Interviewer: The site on this YhcH/YjgK/YiaL family protein from Bacilli mixes greasy helix and strand side chains with polar groups and exposed backbone. How does a nanobody satisfy both?

The target: MIIDAIANLSHYTKLFPTIPEALETMNSIEHQELGKKYFFKGGYFFFQEGATKPIEEAQFEAHRKYADLQIVLKGEEYIAWNKLTDLTEVLPYDSEKDVQKFVGQNTHKMKISEGMAYICFPWDGHQAVFHVDQPLHFMKAVIKLELNTK

The starting nanobody, numbered sequentially along its chain: QVQLVETGGGLVQAGGSLRLSCVASGGTSSIFQMGWFRQAPGKERDFVAGILVYAGFTYYQDSVKGRFTISRDNAKNTVYLQMNSLKPEDTAVYYCKANVSPGSPKKVLYSVWGRGTLVTVSS

In silico complex, binder last:
């Protein structure tokens, strides 16, 4: 899992060469809608806004087709990471939604604030959009980067 | 409301340089992304260069990479396009665009365009 400032995303473009194309496509959209999928060569993205949920209501997830690049544009959220082998599956992998769900310990948690980003690989169990004390507001871009695993 | 004003266009010979400026005013703290686009006569408006405002992460159309540099002065709410090694095919009206995240939870994101500034590159 990568957690960094958005300014440092240029260091990861060799690993994910379609990041600039995603941002170009985002820049070119005139009528952005929350939750709508916008496709580019190499994946898709959508915007998400809302309030965080209590940590008890958030589930761990993993993906297989796409890496998750999430950019916090406004506000903040908490995320947690765990090794997939230390998590207990509660929902088997859904190939249409590209998601598998888990429960487990969230001892490795971090606040992600405005101007930060994180990248989740298929082996990263991640729990997101939660708060520790009080509800938080966030606005983020969720960029799904297609993994070429042929 | 966010408003954008472009300046710095003009006539220049091939191989020359120009610097465009885009000054933002109004709710500028809500701008998360800015970019330069250009429209040549008889063509659609094309992406040139962009910047994620808070982070300064920049990205470019392939045809301008290495010749053009986008930058921002946060204190002046201004985005620049430094255009070097200009070619006749760079002749276009250049537009500044801002992508804005509204304060309301129910509002969708919106875009604002500047009026444009003409760049003419003679051979």

Designer: Each mutant is compared with the incumbent, the best design so far. Nothing is measured in a lab: structures and effects alike are a model's predictions.

Interviewer: What do G56D and S104G do?

Designer: Gly56 in CDR2 has no stable contact, and Ser104 in CDR3 grazes target Glu49. The predicted effect is positive, so both are kept. Neither gains a contact, though binder Phe57 now reaches target Thr13 and Pro20. The benefit may be indirect.

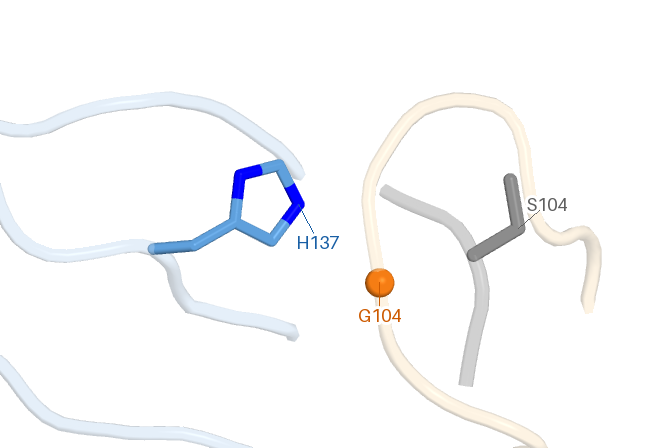
S104G near target His137, the old binder overlaid on the new pose, with old side chains gray, new ones orange and target residues blue. In every panel, a dashed line is a polar contact in that particular model; a bond that most other predictions lack is treated as absent in the text.

Interviewer: And Y59D with P102F?

Designer: Tyr59 in CDR2 lies against target Pro20, Leu23, Glu24 and Asn27, hydrogen-bonding to the last; Pro102 in CDR3 skims target Lys74. This mutant is far less likely to bind, by the model, and has no reliable pose. Replacing a broad ring with a carboxylate near target Glu24 is a plausible cause, though P102F may contribute.

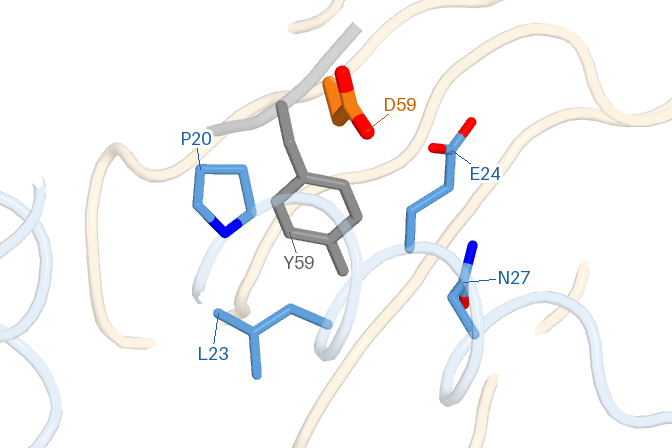
Y59D with target Pro20, Leu23, Glu24 and Asn27.

Interviewer: What about L52Y and A55V?

Designer: Both sit in CDR2, Leu52 against target Ile6 and Leu23, Ala55 against Ile6 and Ala7. The pair is predicted to be strongly deleterious, with no dependable placement. Both add bulk, so crowding is plausible.

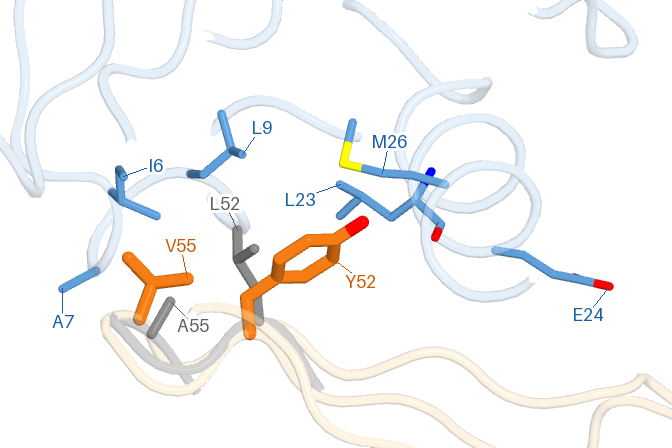
L52Y and A55V, overlaid on the earlier pose, near target Ile6, Ala7 and Leu23.

Interviewer: F57D with G103N?

Designer: Phe57 in CDR2 covers target Leu9, Ser10, Thr13, Ile19, Pro20 and Leu23; Gly103 in CDR3 brushes target Lys74. The predicted effect is sharply negative, and the model cannot settle on a pose. Charge probably suits that largely hydrophobic patch poorly, although G103N is not separated out.

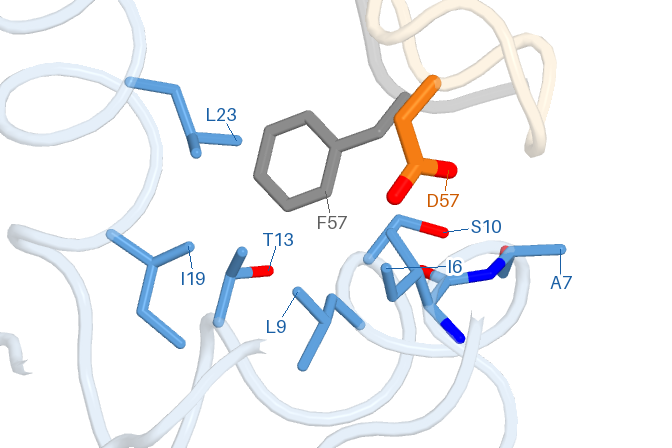
F57D with target Leu9, Thr13, Ile19 and Leu23.

Interviewer: How does S29V fare?

Designer: Ser29 in CDR1 has only glancing contact with target Lys74 and Glu114. The substitution is predicted to be neutral and is dropped. Valine hydrogen-bonds to Lys74 through its backbone, suggesting the side chain matters little.

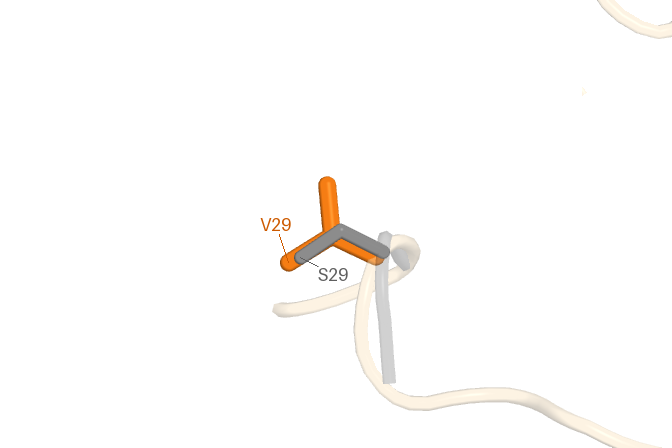
S29V, with no target residue close enough to draw.

Interviewer: Take A55S with S111G.

Designer: Ala55 touches target Ile6 and Ala7; Ser111 in CDR3 hydrogen-bonds to target Gln32 and the Ile29 backbone. The predicted effect is negligible, so neither is kept. Ser55 retains Ala7, while Gly111 pairs backbones with target Glu30, perhaps offsetting the lost bonds.

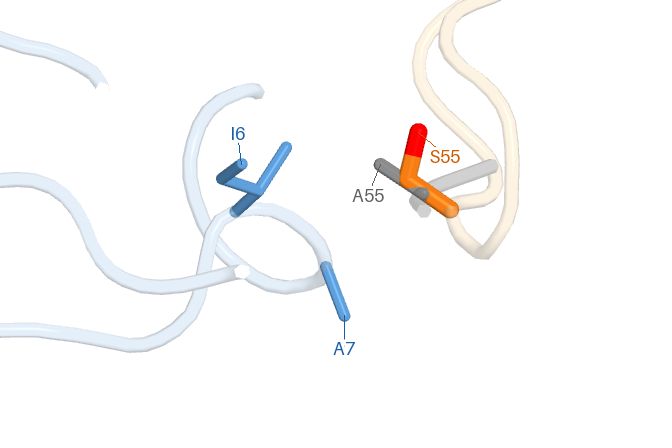
A55S with target Ile6 and Ala7.

Interviewer: And I51P plus L109F?

Designer: Ile51 in CDR2 grazes target Asn27, while Leu109 in CDR3 rests on target Gln32, Phe47 and Met139. By the model, this mutant is less likely to bind. The pose shifts, and Phe109 holds only Gln32 of those three. The ring may fit poorly, or proline may distort CDR2.

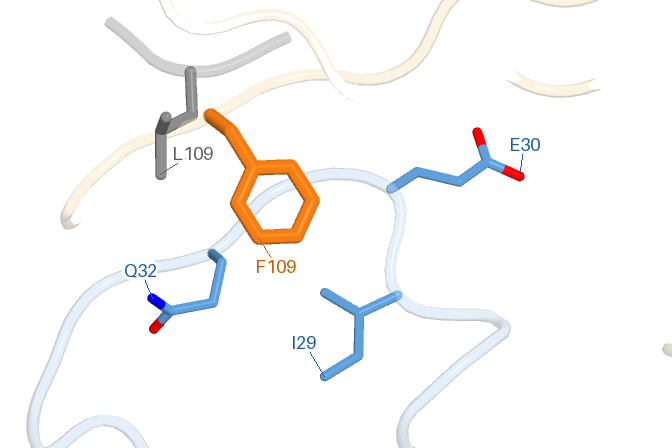
L109F near target Ile29, Glu30 and Gln32, the old binder overlaid on the new pose.

Interviewer: What happens with Q33L?

Designer: Gln33 in CDR1 hydrogen-bonds to the backbone of target Leu23 and Asn27, and presses against Met26 and Asn27. The substitution is predicted to be beneficial, making this the incumbent. Leucine gives up those bonds but keeps the packing, while binder Phe32 regains target Phe47 and binder Asn99 bonds to target Asn27. A nonpolar side chain probably costs less to bury beside methionine.

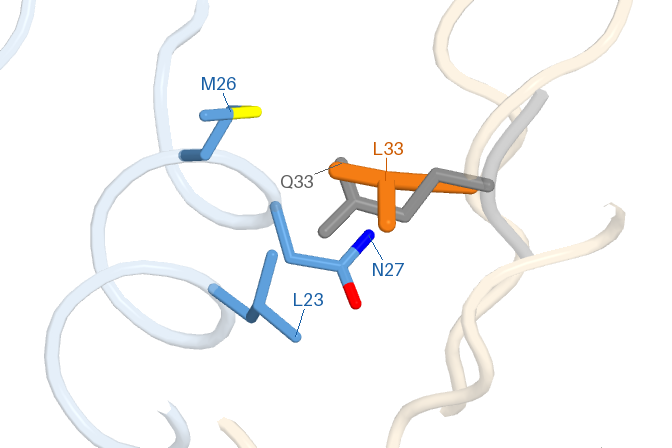
Q33L with target Leu23, Met26 and Asn27.

Interviewer: S30D together with Y59R?

Designer: Ser30 in CDR1 skims target Lys74, and Tyr59 spans the target helix from Pro20 to Asn27. The predicted effect is negative. Asp30 forms a salt bridge with Lys74, and Arg59 with target Glu21 and Glu24, but Leu23 and Asn27 are lost to position 59. Exposed charge pairs may not repay the ring's packing and hydrogen bond.

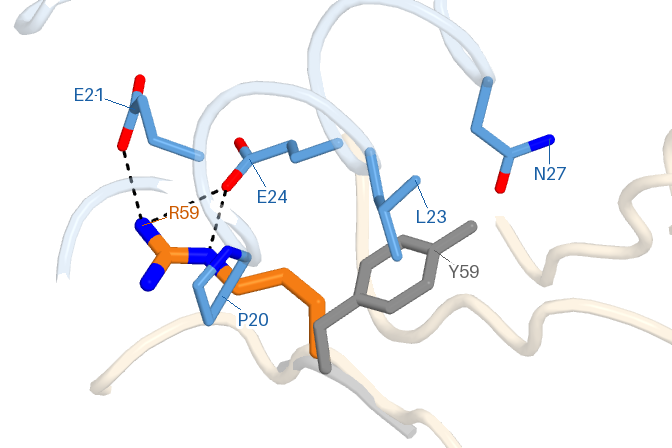
Y59R with target Pro20, Glu21, Leu23, Glu24 and Asn27.

Interviewer: How about M34S and L109H?

Designer: Met34 in CDR1 hardly meets target Asn27; Leu109 contacts target Gln32, Phe47 and Met139. The mutant is much less likely to bind, by the model. His109 bonds to Gln32 and keeps Met139 but, like phenylalanine, loses Phe47. Leucine may fit best, though shrinking Met34 could also unsettle the nanobody's core.

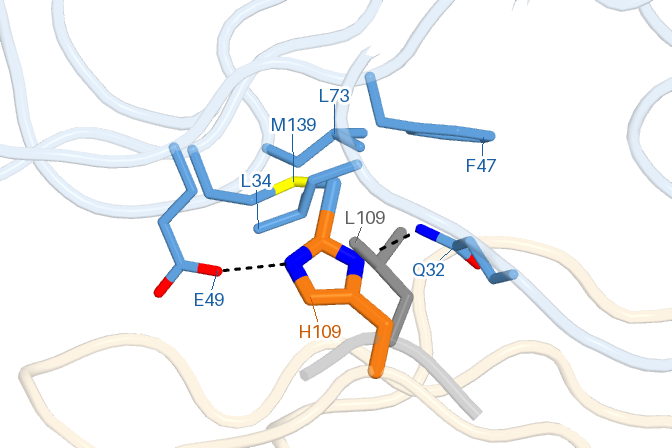
L109H with target Gln32, Phe47 and Met139.

Interviewer: What does S101I do?

Designer: Ser101 in CDR3 sits against target Leu73. The model predicts a neutral effect, and the incumbent stays. Isoleucine contacts target Lys74 instead, and gains and losses elsewhere seem to cancel.

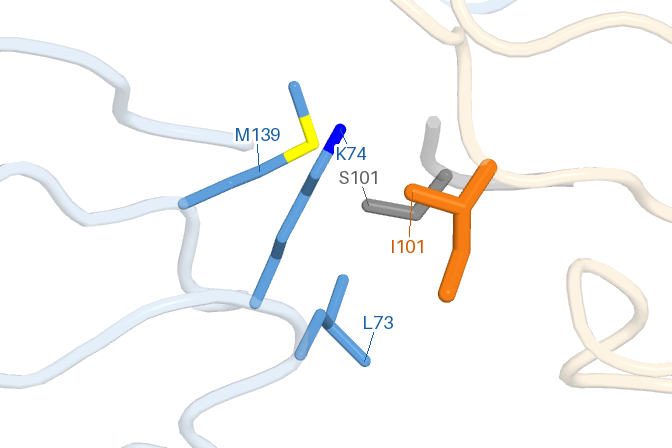
S101I with target Leu73, Lys74 and Met139.

Interviewer: And K97N?

Designer: Lys97 in CDR3 hydrogen-bonds to the backbone of target Asn27 and Ile29. Its replacement is predicted to be deleterious. Asparagine only brushes Asn27, probably because it is too short to reach the carbonyls that lysine's amine serves.

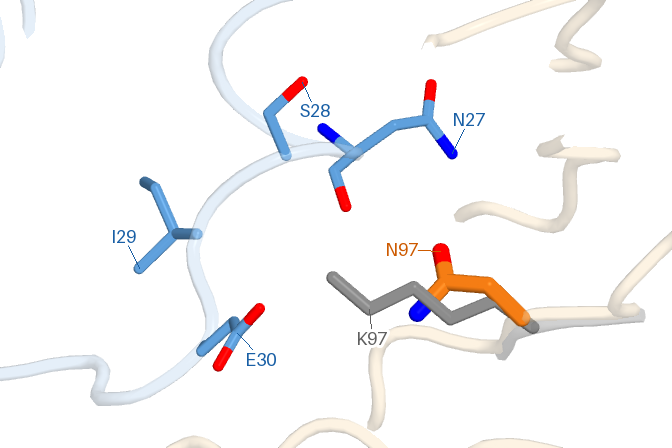
K97N with target Asn27, Ser28, Ile29 and Glu30.

Interviewer: P102I?

Designer: Pro102 makes only fleeting contact with target Lys74. The predicted effect is neutral, so proline stays. Isoleucine grazes target Met139, and binder Lys107 gains a salt bridge to target Glu49 without evident benefit. The position seems peripheral.

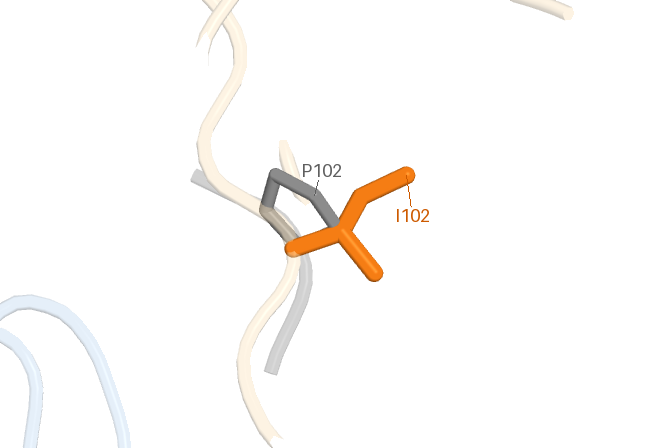
P102I, with no target residue near enough to show.

Interviewer: What about K106R?

Designer: Lys106 in CDR3 just brushes target Glu49. This mutant is about as likely to bind, by the model, and is set aside. Arginine keeps the charge and finds no lasting partner, presumably facing solvent.

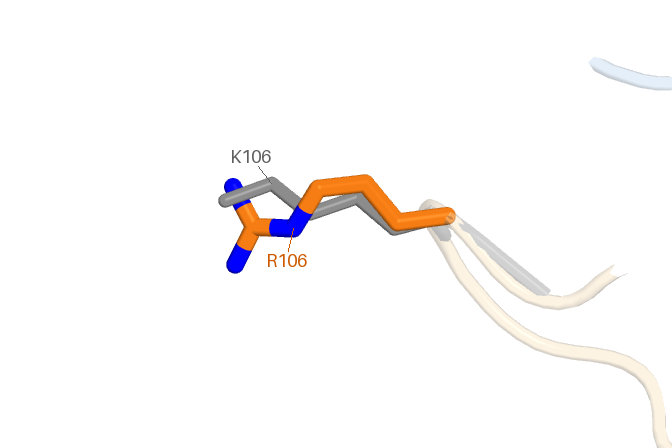
K106R, with no target residue in drawing range.

Interviewer: How does A55M go?

Designer: Ala55 nestles against target Ile6 and Ala7. The predicted effect is severely negative, leaving no trustworthy pose. As a lone substitution, it suggests there is little room here, consistent with the serine and valine mutants.

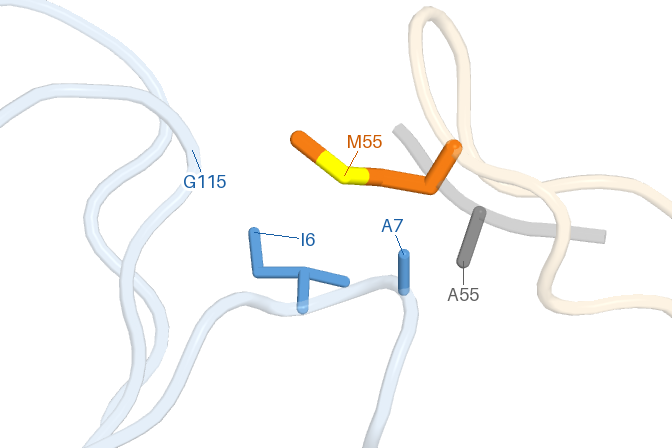
A55M with target Ile6, Ala7 and Gly115.

Interviewer: And F57Y with G103W?

Designer: Phe57 covers the helical patch around target Leu9 and Leu23, while Gly103 is marginal at target Lys74. Together they are predicted to be highly deleterious. Tyr57 loses target Ile19 and Pro20; Trp103 gains Lys74, Gly75 and His137, while binder Pro105 loses that histidine. The added hydroxyl or the loss of a flexible glycine could be responsible.

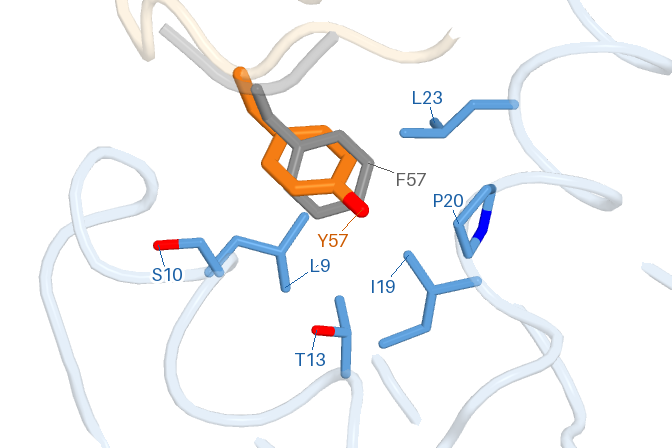
F57Y with target Leu9, Thr13, Ile19, Pro20 and Leu23.

Interviewer: What of A55S with F57L?

Designer: Ala55 meets target Ile6 and Ala7, and Phe57 the neighboring hydrophobic patch. The predicted effect is positive, and both are kept. Ser55 holds both partners, Leu57 contacts target Leu9, Ser10, Thr13 and Leu23, and binder Ser30 now bonds to target Lys74. Leucine loses Ile19 and Pro20 just as tyrosine does, so those contacts seem dispensable. It may simply fit better, but neither substitution is tested alone.

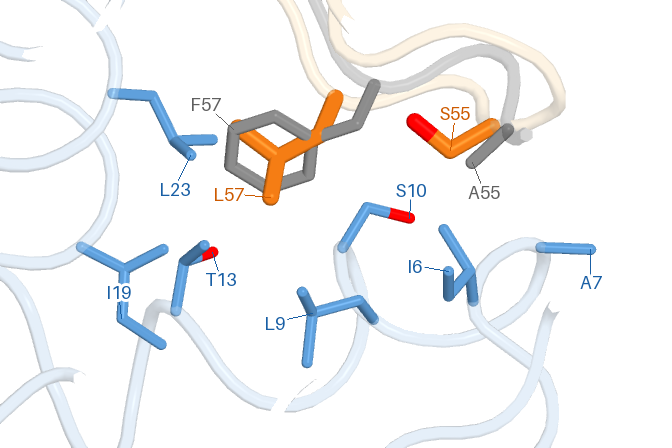
F57L and A55S with target Ile6, Ala7, Leu9, Ser10, Thr13 and Leu23.

Interviewer: Which design comes out best?

Designer: That one, carrying Q33L, A55S, G56D, F57L and S104G. It is far more likely to bind than the start, by the model, with a confidently predicted interface.

Its sequence: QVQLVETGGGLVQAGGSLRLSCVASGGTSSIFLMGWFRQAPGKERDFVAGILVYSDLTYYQDSVKGRFTISRDNAKNTVYLQMNSLKPEDTAVYYCKANVSPGGPKKVLYSVWGRGTLVTVSS

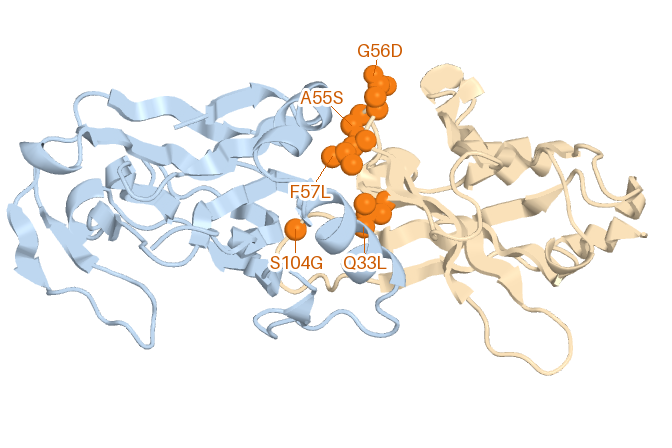
The final complex, target pale blue and binder pale orange, with side chains that differ from the start as orange spheres.

Interviewer: So what does this target want from a binder?

Designer: The predictions favor compact hydrophobic packing with well-placed hydrogen bonds. On the target's helices, that means binder Leu33 against Met26, Leu52 against Ile6 and Leu23, a small residue at 55 beside Ala7, and Leu57 over Leu9 and Leu23. Binder Tyr59 supplies a ring and a bond to target Asn27. Binder Phe32 and Leu109 cover target Phe47 and its neighbors, while binder Lys97 and Asn99 reach the backbone from target Met26 to Ile29.

The predictions disfavor bulk at binder position 55 and shortening Lys97. Less certainly, since the evidence comes from paired substitutions, they disfavor charge at 57 or 59, tyrosine at 52 or 57, and rings at 109. Extra salt bridges at the rim bring no clear predicted gain.